User: The target is a DUF6291 domain-containing protein from Alistipes, possibly just one domain of it, and the binder is a nanobody.

Target: MSTPKADAKERNGFTFFRSFRDAVEMTDRDDQLVLYKAIANYALDGVEPDVSALGALGRLCWTAIRPNIKSGIIRYRN

Starting nanobody: QVQLVESGGGLVQVGGSLRLSCVVSGSIFSISAVGWYRQAPGKRREMVADIYGDYPPFYAGSVKGRFTISRDNAKKTSYLQMNNVKPEDTGVYYCRLSLRTAYWGQGTQVTVSS

A model of the two together, with the target as the first chain:
């Protein structure tokens, strides 16, 4: 059996940087709801958000923060 | 104070064209995202298209290739050009302006008839 951490999709936690919160807070309330959920779901489970649920500013926000979240995922898997 | 006034709605034949306009009062137009949403009877309001700054416009899949969103910052006006309209395009179309807060117009009815 391979080690759970090498192949596991379950992650117990992640670093939520202040820059994520600051970027998300620039969007409206509906976008913020989608984005906070997207940060958690992507960081923990690798699940991309439905970008059609976001307005233009929300999609721009996601584009800006996603690489930093992805870097954390990659670091966790290594 | 921000007010959004949509115009250009009405009856249009299947396959026809219609242009919607949204005039915005307020200094934040040029720095805001501008969008068009629609709501058919019994359905949730859905995004149709939006535009922000100089980024390429974004379109819902159901309208891509048929609708075009544009903006004129000097006139504080957003346009939605609707071509090759279909019955499923029937609904109330709302203009949306957003930065940190979203502002909505009152809506304009579009009815597609055969």
């Amino acid at each position: 059996m391979s080690t759970p951490k090498a192949d596991a999709k379950e992650r117990n936690g992640f670093t939520f940087f202040r820059s994520f919160r600051d970027a998300v807070e620039m969007t409206d309330r509906d976008d913020q709801l989608v984005l906070y959920k997207a940060i958690a779901n992507y960081a923990l489970d690798g699940v991309e958000p439905d970008v059609s649920a976001l307005g233009a500013l929300g999609r721009l926000c996601w584009t800006a923060i996603r690489p930093n979240i992805k870097s954390g995922i990659i670091r966790y898997r290594n | 104070q921000v007010q959004l006034v949509e115009s250009g709605g009405g009856l249009v034949q299947v396959g026809g064209s219609l242009r919607l306009s949204c005039v915005v009062s307020g200094s934040i137009f040029s720095i805001s995202a501008v969008g068009w949403y629609r709501q058919a009877p019994g359905k949730r309001r859905e995004m149709v298209a939006d535009i922000y700054g100089d980024y390429p416009p974004f379109y819902a899949g159901s309208v891509k290739g048929r609708f075009t969103i544009s903006r004129d910052n000097a006139k504080k006006t957003s346009y939605l050009q609707m071509n090759n309209v279909k019955p499923e395009d029937t609904g109330v179309y709302y203009c949306r302006l957003s930065l940190r807060t979203a502002y909505w117009g009152q809506g304009t009815q579009v009815t597609v008839s055969s």

Where is the site?

Reply: It spans target E25 to Q32 and L54 to L60, mixing helix and loop. Numbering is sequential along each chain, not an antibody scheme. All structures and binding effects here are computed, and none has been tested experimentally.

User: The starting nanobody has no reliable pose, so its contacts are unknown. What do F58I in CDR2 and R96K in CDR3 do to its affinity?

Reply: They raise predicted affinity greatly, giving the best design so far. Binder I58 rests against target G55, A56 and R59, while binder K96 forms a salt bridge with target D28. Either substitution could be responsible.

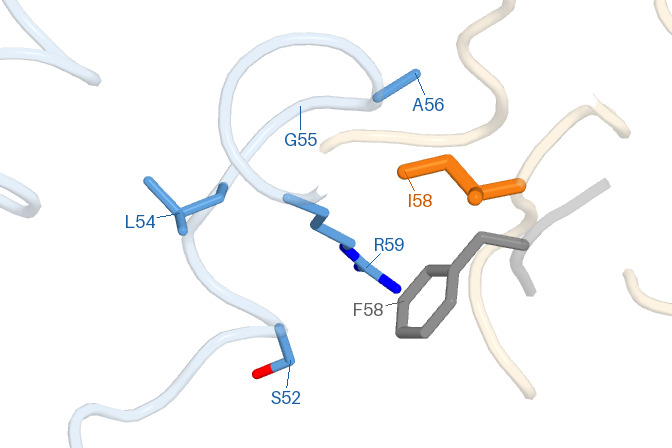
F58I near target G55, A56 and R59, with the old side chain gray, the new one orange and target residues blue. Only one of the repeated predictions is pictured each time, with dashes for its possible hydrogen bonds; the discussion ignores those that don't recur across predictions.

User: Each candidate builds on the best design so far. Do K96R, at that salt bridge, and T101V, which grazes target D28, make the association less stable?

Reply: Yes, the modelled association is less stable. Both contacts persist, so they don't explain the loss; arginine's broader tip may fit less well.

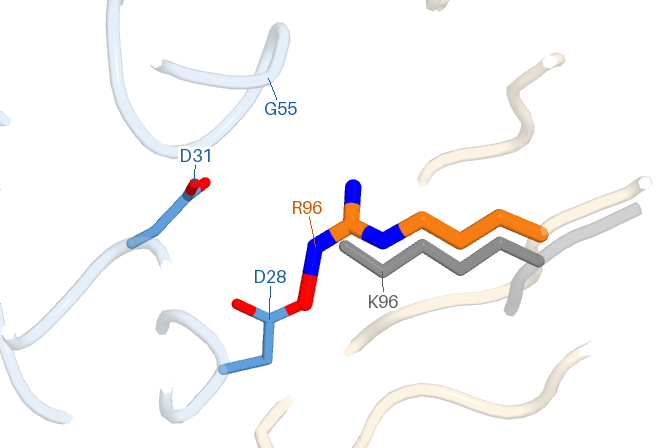
K96R near target D28, D31 and G55.

User: Binder Y52 lies against target L57 and L60, and T101 grazes target D28. Weaker or stronger with Y52W and T101N?

Reply: Weaker, by prediction. Binder W52 keeps both leucines, and N101 brushes target D28 and R29. The larger ring may be awkward, though the contacts show no clear cause.

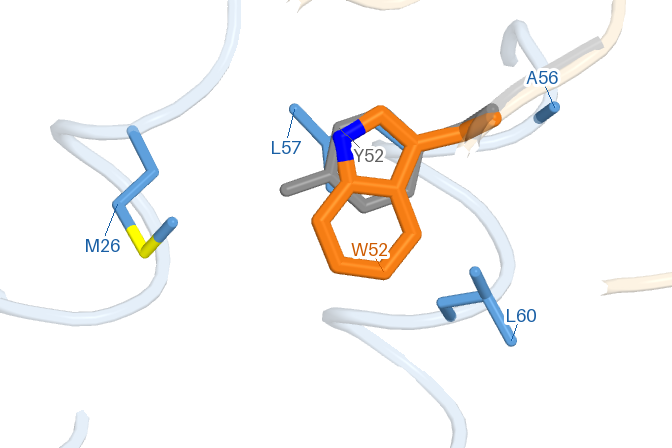
Y52W near target M26, A56, L57 and L60.

User: Binder Y52 covers those leucines, I58 meets target G55, A56 and R59, and R100 touches target M26 with a backbone-to-backbone hydrogen bond. Do Y52P, I58P and R100K weaken binding?

Reply: Yes, predicted binding falls sharply, and no reliable pose emerges. The prolines may distort CDR2 while removing nonpolar contact.

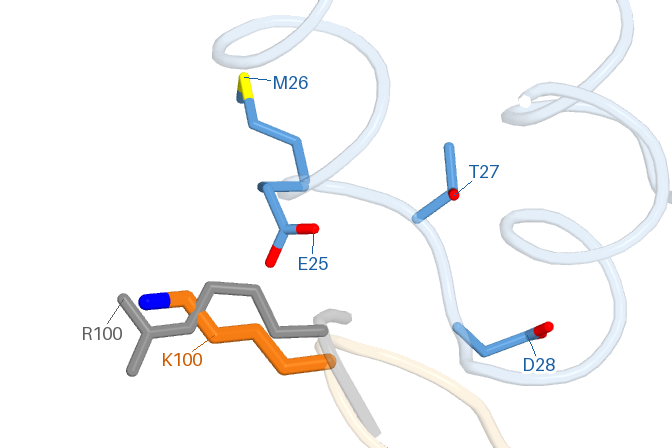
R100K near target E25, M26, T27 and D28.

User: Binder I51 skims target A56, and A102 sits against target D28. Would I51Y and A102L strengthen the grip?

Reply: No, they weaken the predicted grip. The contacts stay the same and offer no explanation, though both side chains are bulkier.

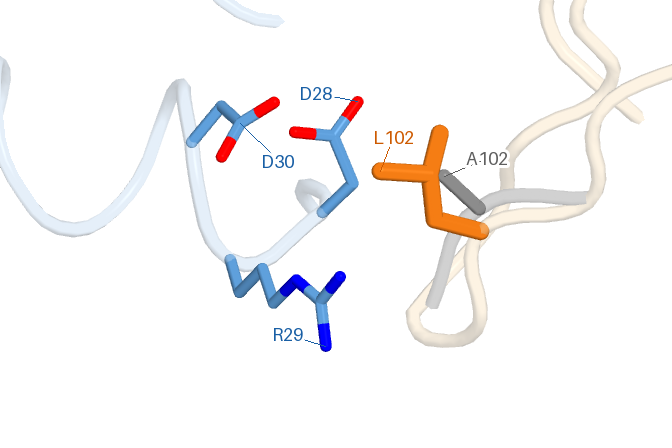
A102L near target D28, R29 and D30.

User: What do Y52L, at the target's leucines, and A102T, beside target D28, do to binding?

Reply: They greatly weaken modelled binding, leaving no dependable pose. Leucine is nonpolar but may not replace a flat ring; the threonine could also contribute.

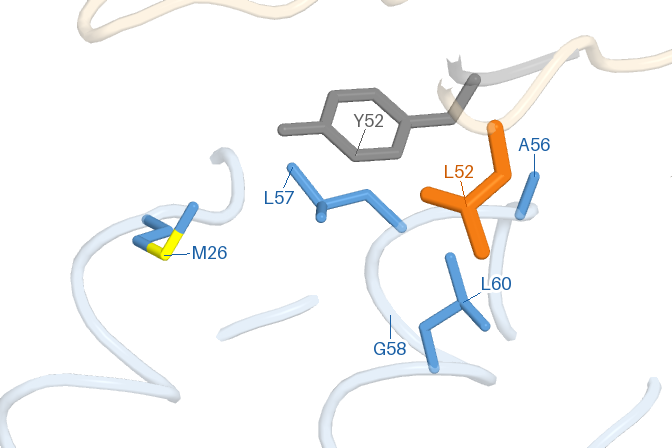
Y52L laid onto the earlier pose, near target M26, A56, L57 and L60.

User: Binder D50 contacts target G55 and A56, hydrogen-bonding to the latter's backbone, and Y55 leans on target L60. What do D50Y and Y55I do to affinity?

Reply: They lower predicted affinity steeply, and placement becomes uncertain. Losing a short hydrogen-bonding group, an aromatic contact or both could explain it.

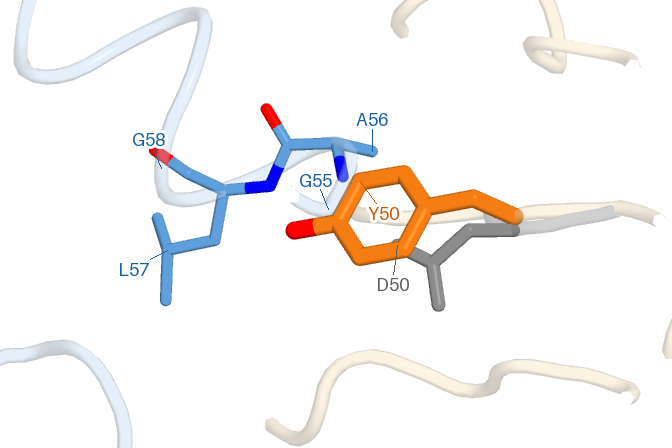
D50Y laid onto the earlier pose, near target G55, A56, L57 and G58.

User: Binder I58 meets target G55, A56 and R59, and T101 grazes target D28. Do I58V and T101V destabilize the association?

Reply: No, predicted stability is about the same, and the best design so far stays. Both valines keep those contacts. This hints that K96R caused the earlier loss with T101V.

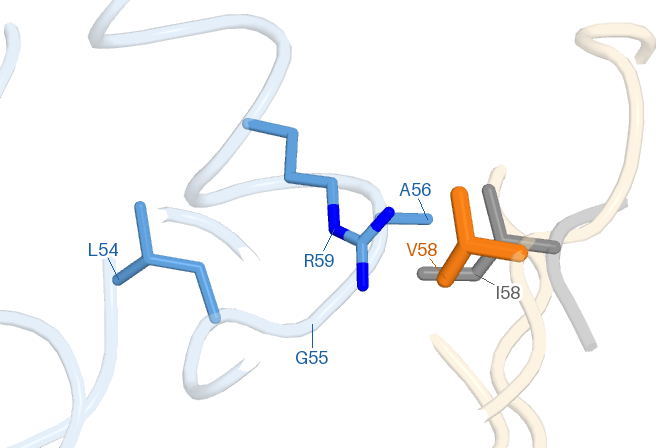
I58V near target L54, G55, A56 and R59.

User: Binder I51 skims target A56, and L99 lightly touches target M26 and L57. Weaker or stronger with I51V and L99F?

Reply: Stronger, as modelled, making this the best design so far. Binder V51 still skims target A56. Binder F99 settles against target M26, while R100 keeps only its backbone bond there. Aromatic rings suit methionine, which may explain the gain, though V51 could contribute.

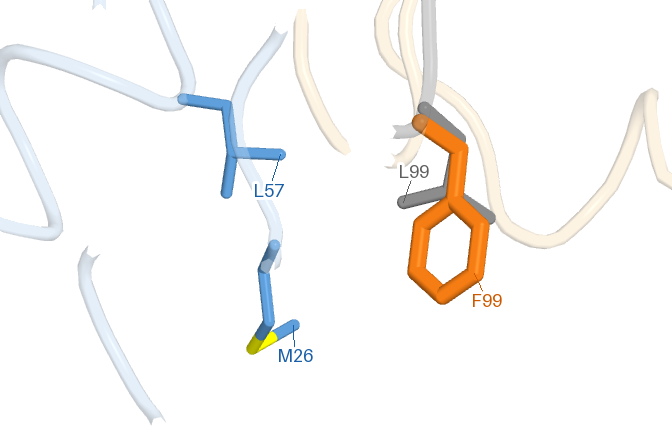
L99F near target M26 and L57.

User: Do V51Y, beside target A56, and Y52N, at the target's leucines, weaken binding?

Reply: Yes, severely in the prediction, with no trustworthy pose. Small, polar asparagine probably covers the leucines poorly, and Y51 has already appeared in a weaker candidate.

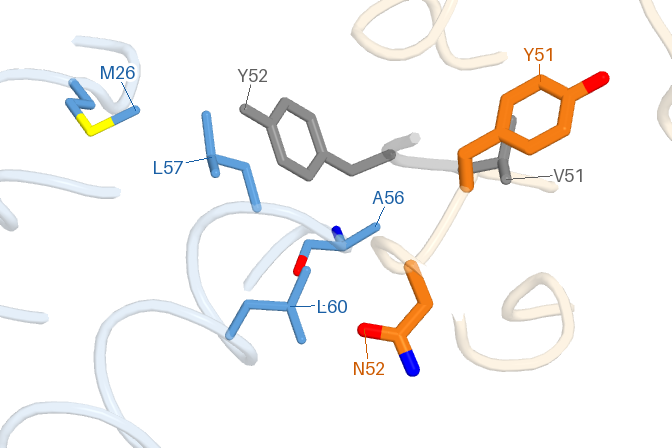
Y52N and V51Y laid onto the earlier pose, near target M26, A56, L57 and L60.

User: Binder Y52 covers the leucines, and K96 pairs with target D28. Would Y52D and K96A strengthen the grip?

Reply: No, the computed grip is far weaker and the pose unresolved. Aspartate would put charge against a nonpolar patch, and alanine cannot form the salt bridge.

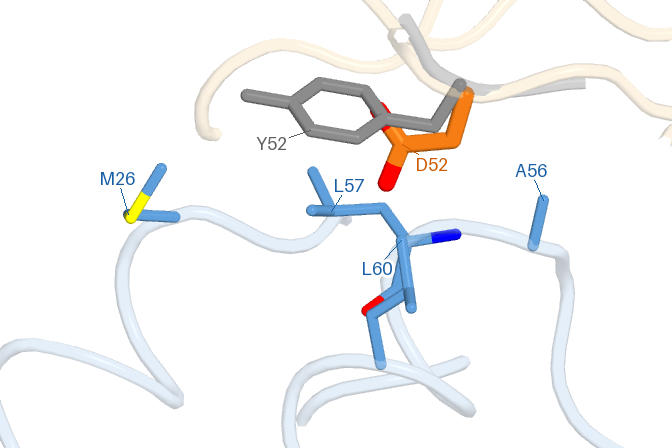
Y52D laid onto the earlier pose, near target M26, A56, L57 and L60.

User: Besides Y52 on the leucines, binder F99 and the R100 backbone engage target M26. What do Y52I, F99L and R100P do to binding?

Reply: They weaken predicted binding greatly, with no convincing pose. Aromatic rings disappear and proline lacks a backbone NH to donate, so several causes are plausible.

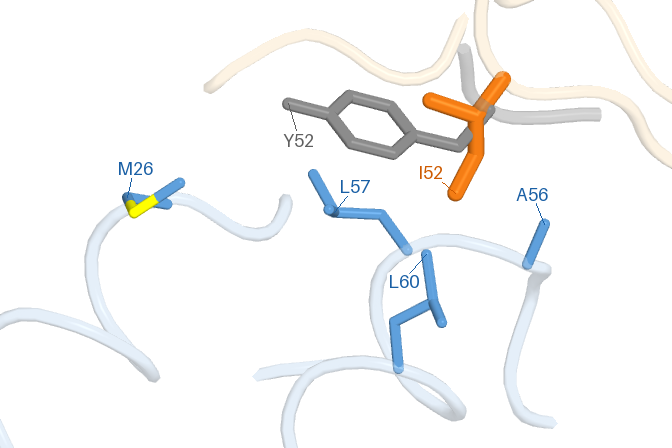
Y52I near target M26, A56, L57 and L60.

User: Binder S32 in CDR1 and D54 make no steady target contact, while S98 hydrogen-bonds to target D28. What do S32A, D54N and S98N do to affinity?

Reply: They raise predicted affinity, and this becomes the best design so far. Binder N98 nestles against target D28, hydrogen-bonding to its backbone and to target D31. Binder A32 and N54 still lack steady contacts. The amide's longer reach plausibly helps, but its effect isn't isolated.

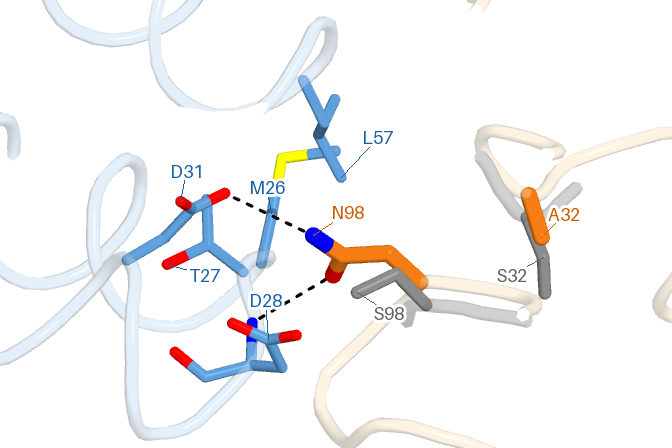
S98N and S32A, with target M26, T27, D28, D31 and L57.

User: Binder A33 grazes target L57, and Y52 now covers target A56, L57 and L60. Do A33S and Y52T make the association less stable?

Reply: Yes, far less stable in the model. Both keep their partners, and binder N98 adds target T27, so the contacts don't explain it. Threonine may simply bury less surface than tyrosine.

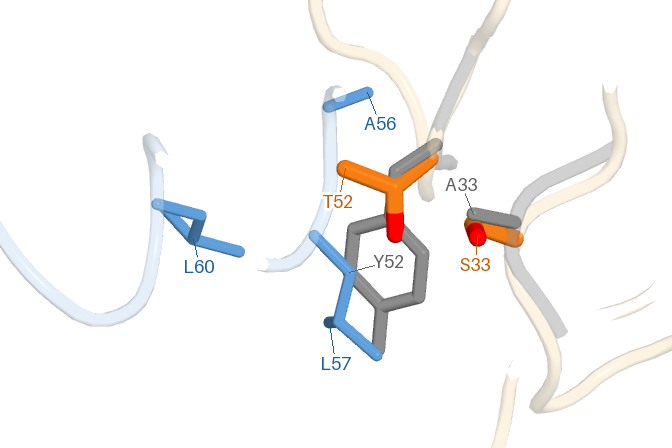
Y52T and A33S near target A56, L57 and L60.

User: Binder I58 meets target G55, A56 and R59, and N98 bonds to target D28 and D31. Weaker or stronger with I58S and N98W?

Reply: Much weaker, by prediction, with no settled pose. Serine offers little nonpolar surface, and tryptophan probably cannot reproduce the amide's bonds.

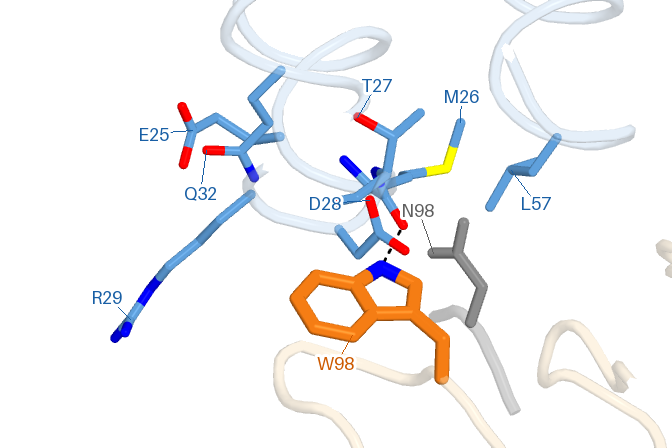
N98W near target M26, T27, D28, Q32 and L57.

User: Binder D50 bonds to target A56, N98 bonds to target D28 and D31, and A102 touches target D28. Do D50V, N98Y and A102N weaken binding?

Reply: Yes, predicted binding drops greatly and the pose changes. Binder V50 brushes target L57, Y98 lies against target M26 and L57, and N102 grazes target E25. Losing the hydrogen bonds may unseat the nanobody.

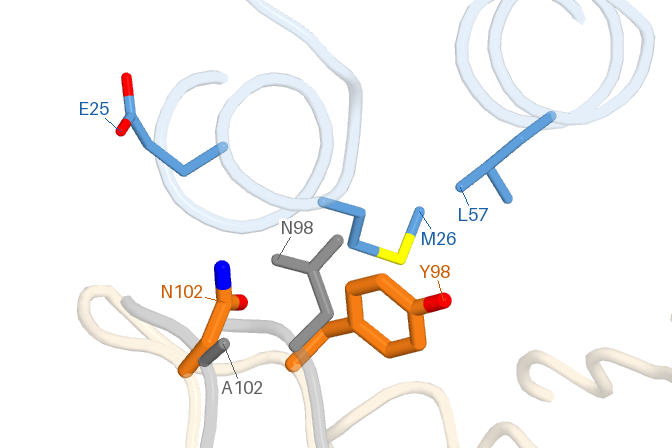
N98Y and A102N near target E25, M26 and L57, with the old binder laid onto the new pose.

User: Binder D50 and N98 make those hydrogen bonds, and I58 meets target G55, A56 and R59. Would D50Y, I58S and N98L strengthen the grip?

Reply: No, the predicted grip is far weaker, without a reliable pose. Polar anchors and a nonpolar contact go together, so the cause can't be separated.

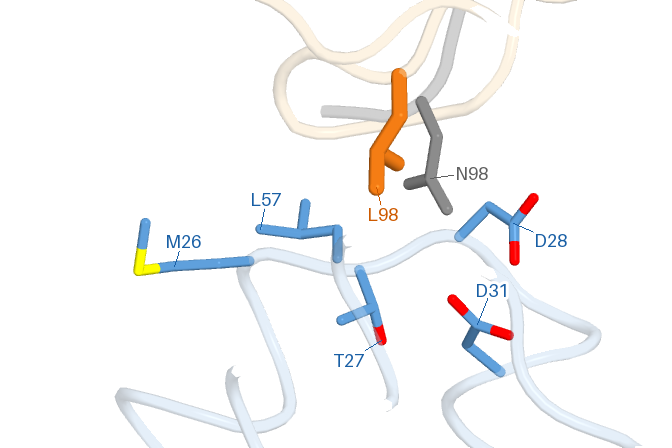
N98L laid onto the earlier pose, near target M26, T27, D28, D31 and L57.

User: Binder Y52 and I58 flank target A56, and A102 touches target D28. What do Y52V, I58V and A102V do to binding?

Reply: They greatly weaken computed binding, and no clear pose remains. Since I58V was tolerated earlier, the lost ring or the bulkier residue at 102 is the likelier cause.

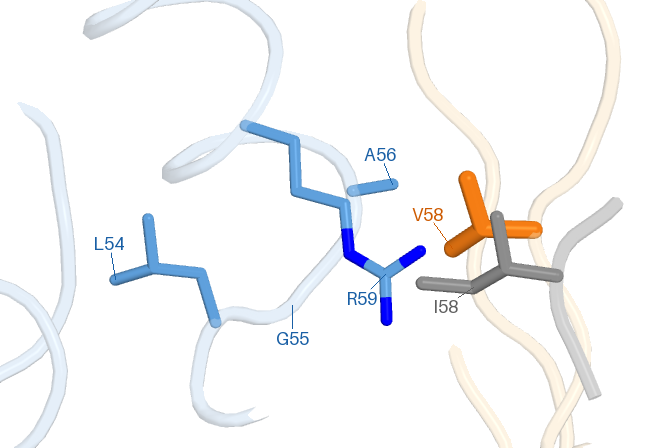
I58V near target L54, G55, A56 and R59.

User: Which design is best overall?

Reply: The one carrying S32A, I51V, D54N, F58I, R96K, S98N and L99F. It has a confident modelled interface and far stronger predicted binding than the start.

Final nanobody: QVQLVESGGGLVQVGGSLRLSCVVSGSIFSIAAVGWYRQAPGKRREMVADVYGNYPPIYAGSVKGRFTISRDNAKKTSYLQMNNVKPEDTGVYYCKLNFRTAYWGQGTQVTVSS

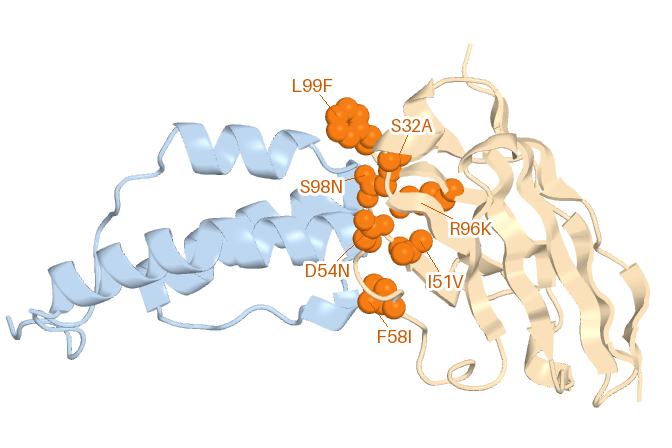
The whole final complex, with the target pale blue, the binder pale orange and side chains that differ from the start as orange spheres.

User: What does this target want from a binder?

Reply: The predictions favor nonpolar cover from CDR2: tyrosine at 52 over target A56, L57 and L60, tyrosine at 55 against target L60, and isoleucine or valine at 58 beside target G55, A56 and R59. Aspartate at binder 50 hydrogen-bonds to the target A56 backbone.

In CDR3, they favor lysine at 96 to pair with target D28, asparagine at 98 to bond with target D28 and D31, and a small alanine at 102. Phenylalanine at 99 and the backbone at 100 suit target M26.

They argue against replacing binder Y52, adding bulk at 51 or 102, putting large or nonpolar groups at 50 or 98, and placing proline or, at 58, serine in these contacts. Because substitutions always come in combination, each preference remains an inference.